How do you get a small helical protein to grip a surface that is part grease and part polar? That is our problem with this site on a bacterial YdhG-like domain-containing protein. Aromatic rings, a methionine and a proline lie among charged side chains and loops with exposed backbone. Covering the greasy parts is favorable, but any polar group buried along the way loses its water and needs a new partner.

Here is the target: MHSKPKTVDDYISNFEPEVQTKLKAIREIVLEEAPKASECISYEMPTYKLRGNLVHFGAFKKHIGLYPTPGGISEFAQELAMYTGAKGSVQFPLDEDLPLDLIRRIVRFRVAQANDDTGG

And here is our starting minibinder, 72 residues long: MSDKEIAEIIKESLYALRDIVEKTIGDERKKLYDLAIVGADILKDYLDDGQDEKAARVGREVVRDVIEEINQ

In silico complex, binder last:
């Protein structure tokens, strides 16, 4: 069991190389789409805040979880239908390529939503 | 109480909070609604993955953030 990570770099470093590559790909997308977001660890996973929580992501035994809030899930419901998910979450299997274009569009939508939210 | 039992209780409580917020306030407390859903979903994923100790720690963190959000 790994200790609680303090930074996203530390978090990513705890995984196998193939998983690190996938986590870094998601991190790069978030940093590119949300350059003003702050990056931290919350809920023991990578977290980005832009006037409130923007998105979280993390690796599990068999998937990467993405948590773009209910708005980010509902807006892309048709394209997310092939994945296991819940109202605020979606799972991307580790034995498949990440849908990087879809992830980018989800993050971009969340950035736009966060810029419109009051207190958000 | 085991870590698993603690995290399960917190998860179910967050889903109940979600339902109350949705019914009572509509769209006014969107940050609280989103936090409850995301927090419960994250806890569910840790529990399903067998990470009970982490689920318990994260559950307590989510509850702290929910209380802070309620007080705003």
């Amino acid at each position: 069991m790994h200790s609680k990570p303090k930074t996203v770099d530390d978090y990513i470093s705890n995984f196998e190389p193939e998983v690190q590559t996938k986590l870094k790909a998601i991190r790069e997308i978030v940093l590119e789409e949300a350059p003003k977001a702050s990056e931290c660890i919350s809920y023991e996973m990578p977290t980005y805040k832009l006037r409130g929580n923007l998105v979280h992501f993390g690796a599990f035994k068999k998937h990467i979880g993405l948590y773009p809030t209910p708005g980010g899930i509902s807006e892309f419901a048709q394209e997310l239908a092939m994945y296991t998910g819940a109202k605020g979450s979606v799972q991307f299997p580790l034995d498949e390529d990440l849908p990087l274009d879809l992830i980018r569009r989800i993050v971009r939508f969340r950035v736009a939503q966060a810029n419109d939210d009051t207190g958000g | 109480m085991s870590d698993k039992e603690i995290a399960e209780i917190i998860k179910e409580s967050l889903y109940a909070l979600r339902d109350i917020v949705e019914k009572t306030i509509g769209d006014e407390r969107k940050k609280l609604y989103d936090l409850a859903i995301v927090g419960a979903d994250i806890l569910k994923d840790y529990l399903d993955d067998g990470q009970d100790e982490k689920a318990a720690r994260v559950g307590r963190e989510v509850v702290r953030d929910v209380i802070e959000e309620i007080n705003q």

Every structure and every verdict on binding here is a computer's prediction, with nothing measured.

The binder meets the site with its second and third helices. We compare each variant with the working design, meaning the best so far. I will flag target residues as the target's; all others belong to the binder.

## Design 1: E12->N

Following E12->N, predicted binding is essentially unaltered. This helix 1 position has no steady contact with the target as either an acid or a neutral amide, so we stay with the start.

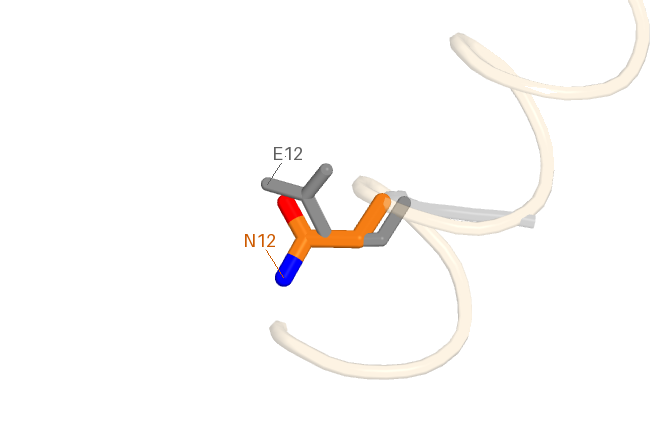
E12->N, with no target residue near enough to draw; close-ups show the old side chain in gray, the new in orange and any target residues in blue. These views use one predicted model apiece and draw its polar contacts as dashes; only those that persist from model to model count as bonds in the text.

## Design 2: R57->K

With R57->K, the modelled interface is likely on a par with the working design's. On helix 3, arginine forms a salt bridge with target E44, which the shorter lysine only grazes. Meanwhile E22 pairs with target K87. Either the old bridge matters little or the new one compensates. We keep arginine.

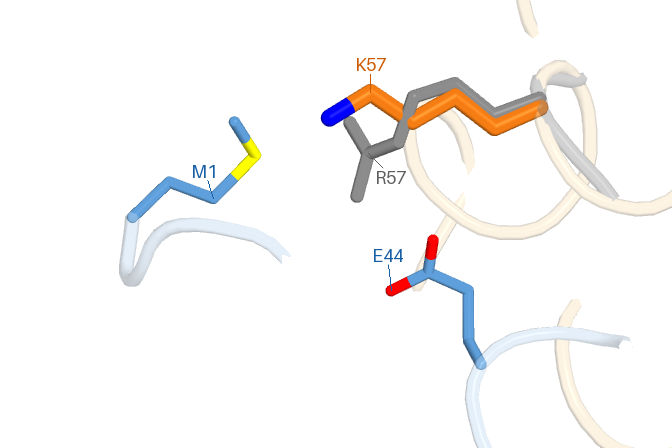
R57->K beside target M1 and E44.

## Design 3: E22->Q

E22->Q leaves us, by prediction, an equally good binder. The helix 1 glutamate only brushes target K87, and glutamine has no lasting contact, so there seems little to lose. E22 stays.

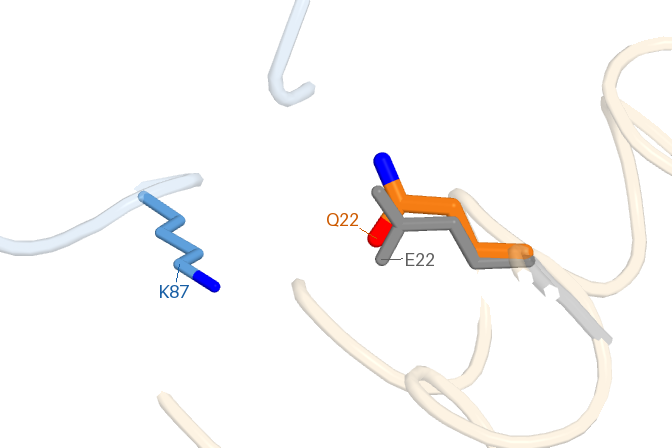
E22->Q with target K87.

## Design 4: D41->Q + Y46->G + E61->L

The binder with D41->Q + Y46->G + E61->L is predicted to underperform the working design. On helix 2, Q41 still hydrogen-bonds to the backbone of target G88 and S89, but loses aspartate's bond to the serine side chain. Glycine gives up Y46's bonds to the backbone of target Y43 and E44, and nearly all its packing against target M45 and F60. On helix 3, L61 touches target Y43 but cannot bond to its backbone as glutamate does. Any of these losses could contribute, and we carry none forward.

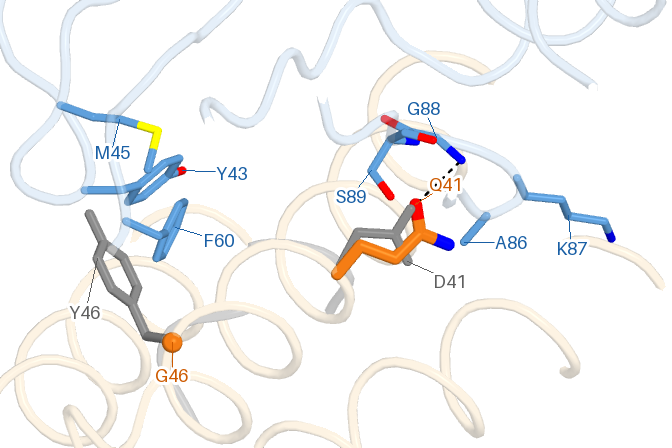
D41->Q + Y46->G among target Y43, M45, F60, G88 and S89.

## Design 5: Y46->R + D49->E + E61->D

Taken as a set, Y46->R + D49->E + E61->D may well bind less tightly than the working design, the prediction says. Arginine preserves tyrosine's hydrogen bonds but not its packing against target M45 and F60. On helix 2, E49 still lies against target F60 and K61, though its own backbone no longer bonds to that lysine. D61 loses the bond to target Y43's backbone. Perhaps several modest losses add up, and we set this one aside.

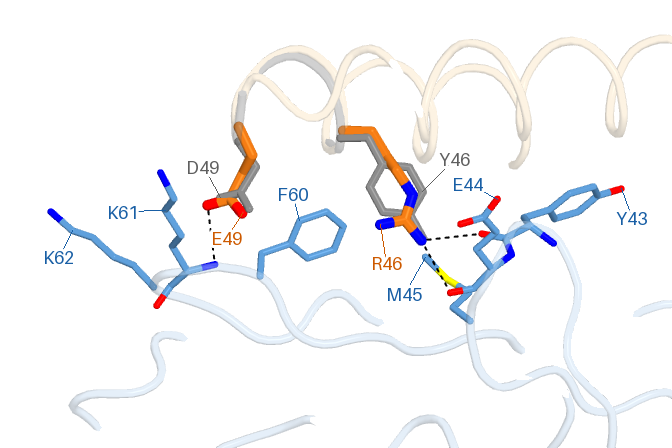
Y46->R + D49->E near target Y43, E44, M45, F60 and K61.

## Design 6: E53->I

After E53->I, computed binding is about the same. Neither side chain at this helix 3 position engages the target steadily. Elsewhere, Y46 settles against target E44 and E61 pairs with target K4, with no evident benefit. The working design stands.

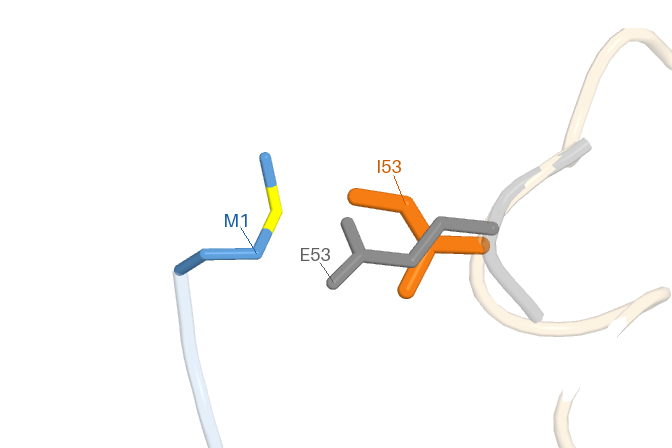
E53->I with target M1.

## Design 7: I37->V + I42->V + Q51->V

For I37->V + I42->V + Q51->V, the predicted interface is likely as good as the working design's. On helix 2, V37 retains contact with target P70 and K87. V42 still meets target M45 and Y67 but no longer reaches target Y43 and H56. In the loop, V51 drops a glancing contact with target F60. Slightly smaller hydrophobic side chains appear tolerable, but give us no reason to switch.

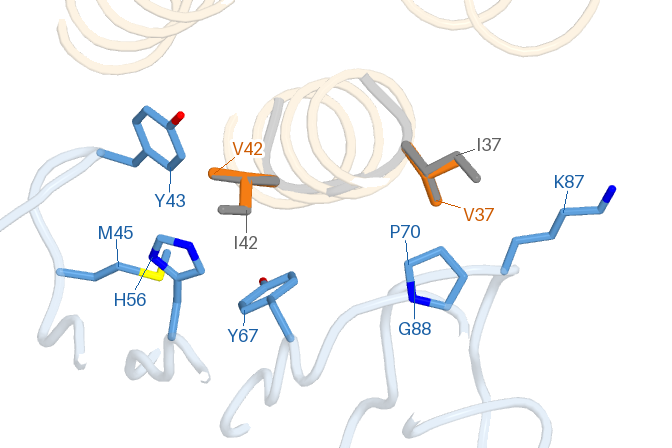
I37->V + I42->V among target Y43, M45, H56, Y67, P70 and K87.

## Design 8: R57->L

R57->L gives what is expected to be an equally good binder. Leucine abandons the salt bridge to target E44 and rests against target K4. As with lysine, the bridge looks dispensable, perhaps because water competes well for these charges. We leave R57 in place.

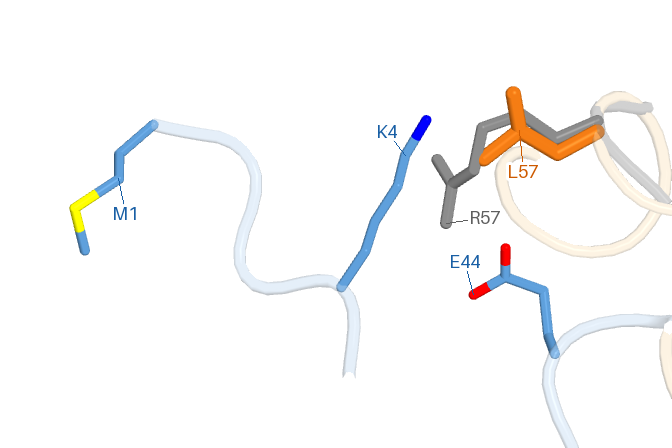
R57->L beside target M1, K4 and E44.

## Design 9: D45->L + R57->H + V58->L

The binder with D45->L + R57->H + V58->L falls far below the working design in predicted binding. Consider D45, on helix 2, which hydrogen-bonds to target Y67 and Q91. Leucine covers those polar groups while offering them no partner. H57 loses the salt bridge to target E44, and L58 keeps valine's contacts with target Y43 and E44. Elsewhere, D34 and V38 come away from target T69, and Y46 loses its bond to target Y43.

Since position 57 has tolerated change, I suspect position 45, although the bulkier L58 could share the blame. We discard all three.

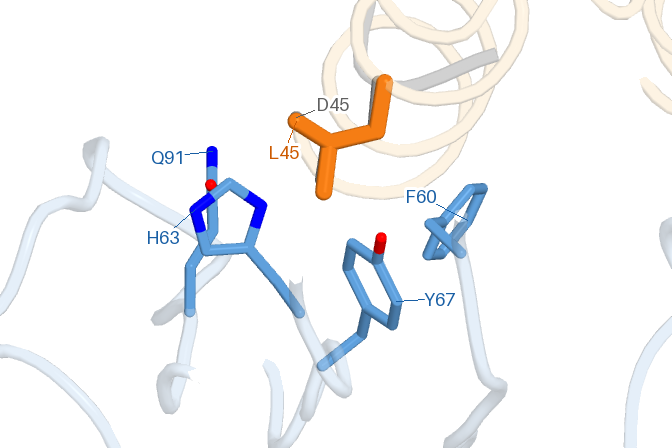
D45->L facing target F60, H63, Y67 and Q91.

## Design 10: Y46->L

Taken alone, Y46->L may well bind as tightly as the working design, according to the prediction. Leucine stays against target F60 but gives up target M45 and tyrosine's hydrogen bonds to the target backbone. Those bonds seem optional, though new contacts, E22 with target K87 and D41 with target Y67, may compensate. We retain tyrosine.

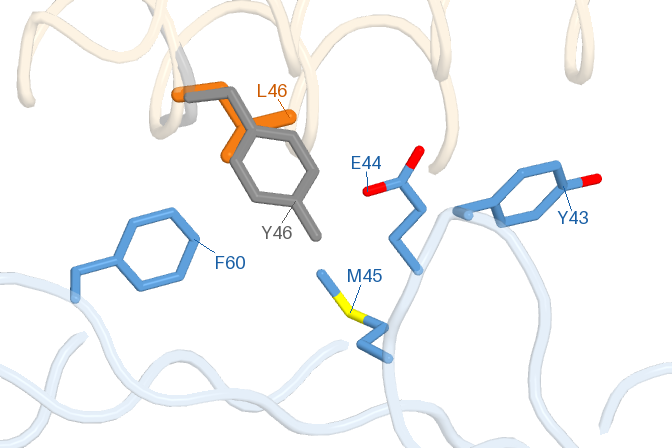
Y46->L with target Y43, E44, M45 and F60.

## Design 11: E61->N

Following E61->N, modelled binding is much as before. Asparagine lies against target Y43 without glutamate's bond to its backbone. That suggests losing this bond is not enough to explain designs 4 and 5. We continue from the start.

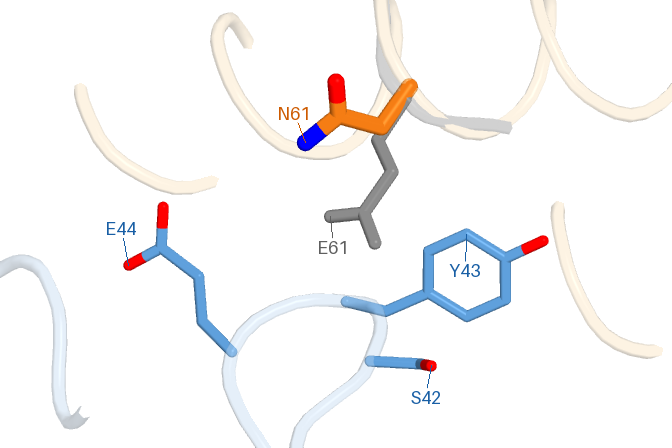
E61->N next to target S42, Y43 and E44.

## Design 12: R18->A

With R18->A, the computed interface is likely better than the working design's. Yet neither arginine nor alanine at this helix 1 position has a steady target contact. Elsewhere, K31 bonds to the backbone of target R51 and D41 meets target Y67, while K30 approaches the like charge of target R110. The helices may sit a little differently, but the contacts give no direct explanation. This becomes our working design.

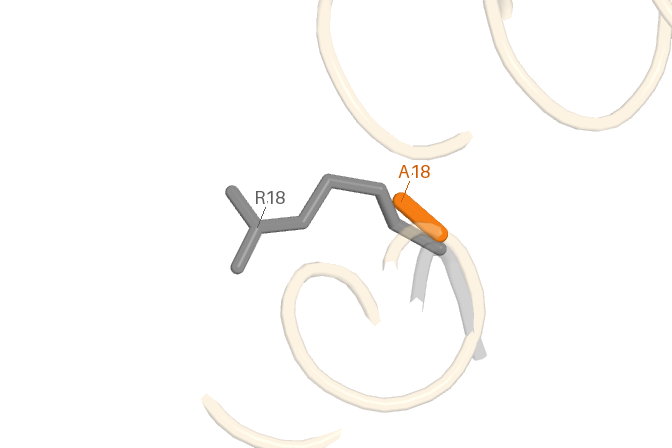
R18->A, with no target residue close enough to show.

## Design 13: D45->I + V58->N + V62->F

D45->I + V58->N + V62->F leaves a weaker predicted binder. Isoleucine touches target F60 and Q91 but cannot make aspartate's hydrogen bonds. On helix 3, N58 adds a bond to target E44, and F62 stays on target Y43 as I42 loses touch with it. Again a hydrophobic residue at 45 accompanies a decline, but again position 58 changes too, so we cannot separate them. None is kept.

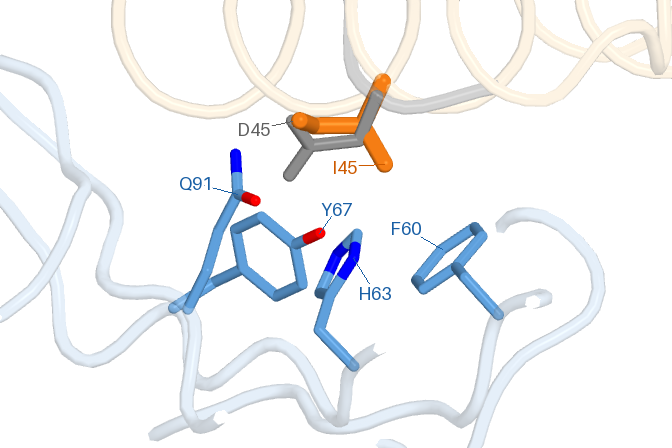
D45->I facing target F60, H63, Y67 and Q91.

## Design 14: Y46->R + D49->F + K54->H

The binder with Y46->R + D49->F + K54->H is predicted to match the working design. R46 keeps the bonds to the target backbone and, this time, contact with target F60. F49 gives up hydrogen bonding to target K61 but extends its packing to target H63. On helix 3, H54 bonds to target E44, where lysine simply rests. Gains may offset losses, and the working design is unchanged.

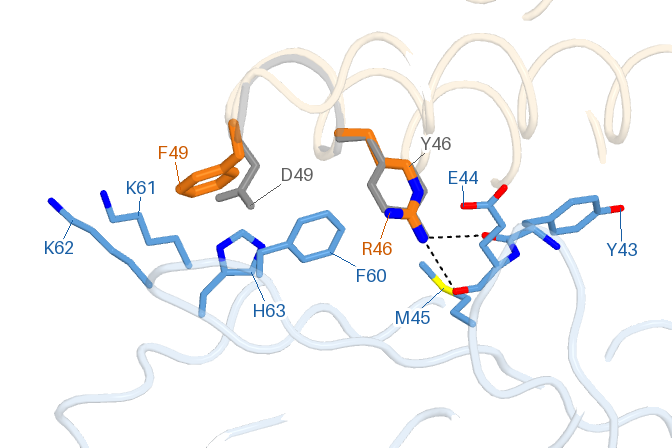
Y46->R + D49->F among target Y43, E44, F60, K61 and H63.

## Design 15: E12->N + I25->Y + D34->T

Taken together, E12->N + I25->Y + D34->T may well give tighter predicted binding than the working design. Positions 12 and 25, on helix 1, make no steady target contact before or after. On helix 2, T34 sits against target T69 and P70 just as aspartate does. K30 moves away from target R110, and K31 loses its bond to target R51.

Relief of that charge repulsion could help, as could a neutral residue beside the target's proline, but we cannot credit any single mutation. All three join R18->A in the working design.

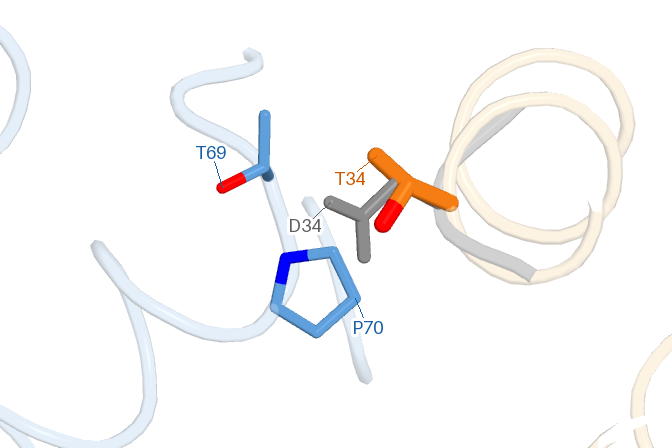
D34->T against target T69 and P70.

## Design 16: D27->P + T34->D + K54->T

Following D27->P + T34->D + K54->T, expected binding is roughly unaltered. Loop position 27 remains out of steady contact, D34 keeps threonine's partners, and T54 only skims target E44. K30 returns toward target R110, now also pairing with target D117. Aspartate comes back without evident cost in this company, which cautions against attributing the previous gain to threonine alone. We stay with design 15.

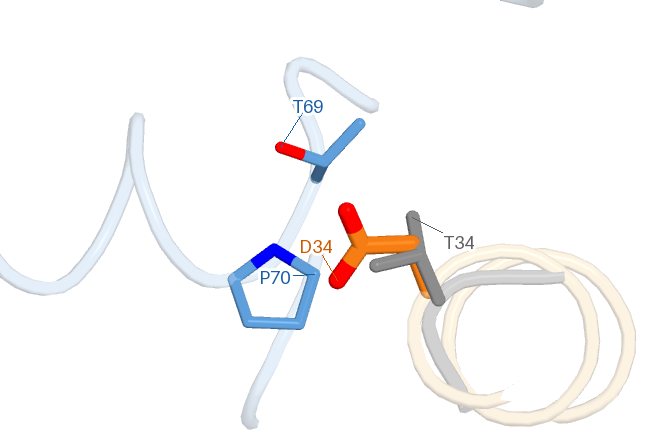
T34->D against target T69 and P70.

## Design 17: Y33->R + I42->Y + V62->M

For Y33->R + I42->Y + V62->M, the modelled interface is likely worse than the working design's. On helix 2, Y33's ring lies on target P70; arginine loses that contact and brings a positive charge near target K87. Y42 keeps isoleucine's neighbors and adds a bond to target H56, while M62 stays on target Y43. Elsewhere, V38 leaves target T69 and Y46 loses its bond to target E44. Repulsion at 33 and crowding at 42 are both plausible causes. We pass over this design.

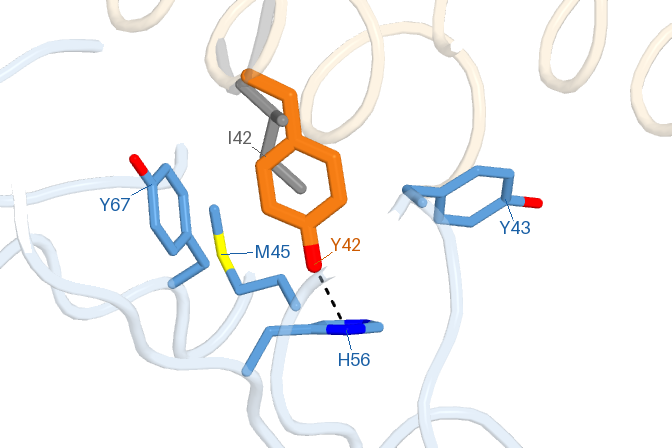
I42->Y among target Y43, M45, H56 and Y67.

## Design 18: E61->D

E61->D leaves a binder computed to be about equally good. The shorter acid still touches target Y43 without bonding to its backbone, and D65 loses its packing on that residue. As with asparagine, the bond from position 61 appears expendable. We keep glutamate.

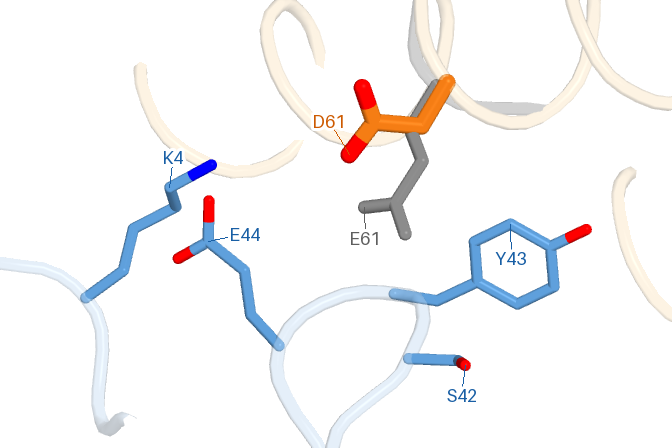
E61->D near target K4, S42, Y43 and E44.

## Design 19: K31->L + I42->K + Y46->Q

The binder with K31->L + I42->K + Y46->Q is predicted to trail the working design by a wide margin. On helix 2, L31 loses a faint contact with target R51, and Q46 holds on only to target F60. K42 bonds to target H56, but puts a charge among target Y43, M45 and Y67. Stripping water from lysine is expensive, so that is my leading suspect, especially as leucine at 46 shed the same contacts as glutamine without evident harm. Still, the mutations come together, and we drop them together.

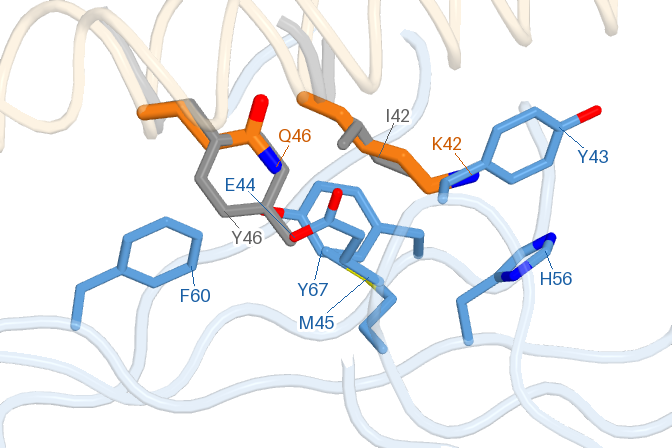
I42->K + Y46->Q among target Y43, E44, M45, H56, F60 and Y67.

## What this target wants

Our best overall is design 15, carrying E12->N + R18->A + I25->Y + D34->T. It is predicted to bind far better than the start, and its interface is modelled with confidence.

Here is its sequence: MSDKEIAEIIKNSLYALADIVEKTYGDERKKLYTLAIVGADILKDYLDDGQDEKAARVGREVVRDVIEEINQ

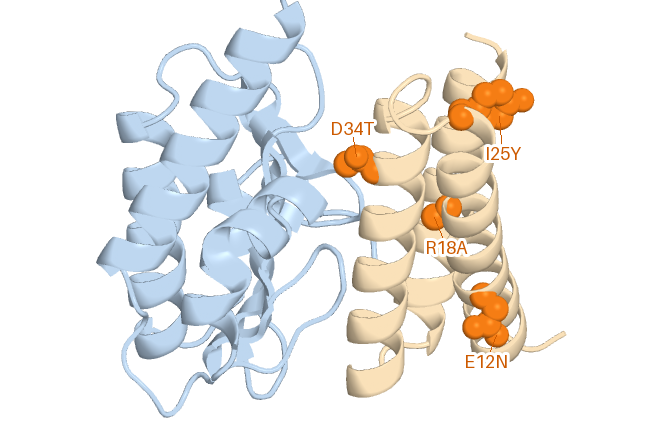
The final complex, with the target pale blue, the binder pale orange and side chains that differ from the start as orange spheres.

Of those mutations, only D34->T touches the target steadily, so positions away from the interface deserve attention too.

At the interface, the predictions favor a helix 2 that mixes greasy and polar side chains. They favor a compact hydrophobic residue at 42, isoleucine or valine, against target M45 and Y67. Beside it, they favor short hydrogen-bonding side chains: D41 for target G88 and S89, and D45 for target Y67 and Q91. Y33, T34, I37 and V38 cover the patch around target T69 and P70. These preferences are inferences from contacts and combined mutations.

Positions 46 and 49 seem to accept varied chemistry, with the tolerated variants keeping both against target F60. On helix 3, V58, E61, V62 and D65 surround target Y43, although the hydrogen bond from 61 and the salt bridge from 57 can each be spared.

The predictions lean against a charge or a large ring at 42, a hydrophobic residue at 45, glycine at 46, and a positive charge at 33 near target K87. They favor a binder that covers this target's greasy patches while giving its buried polar groups a partner.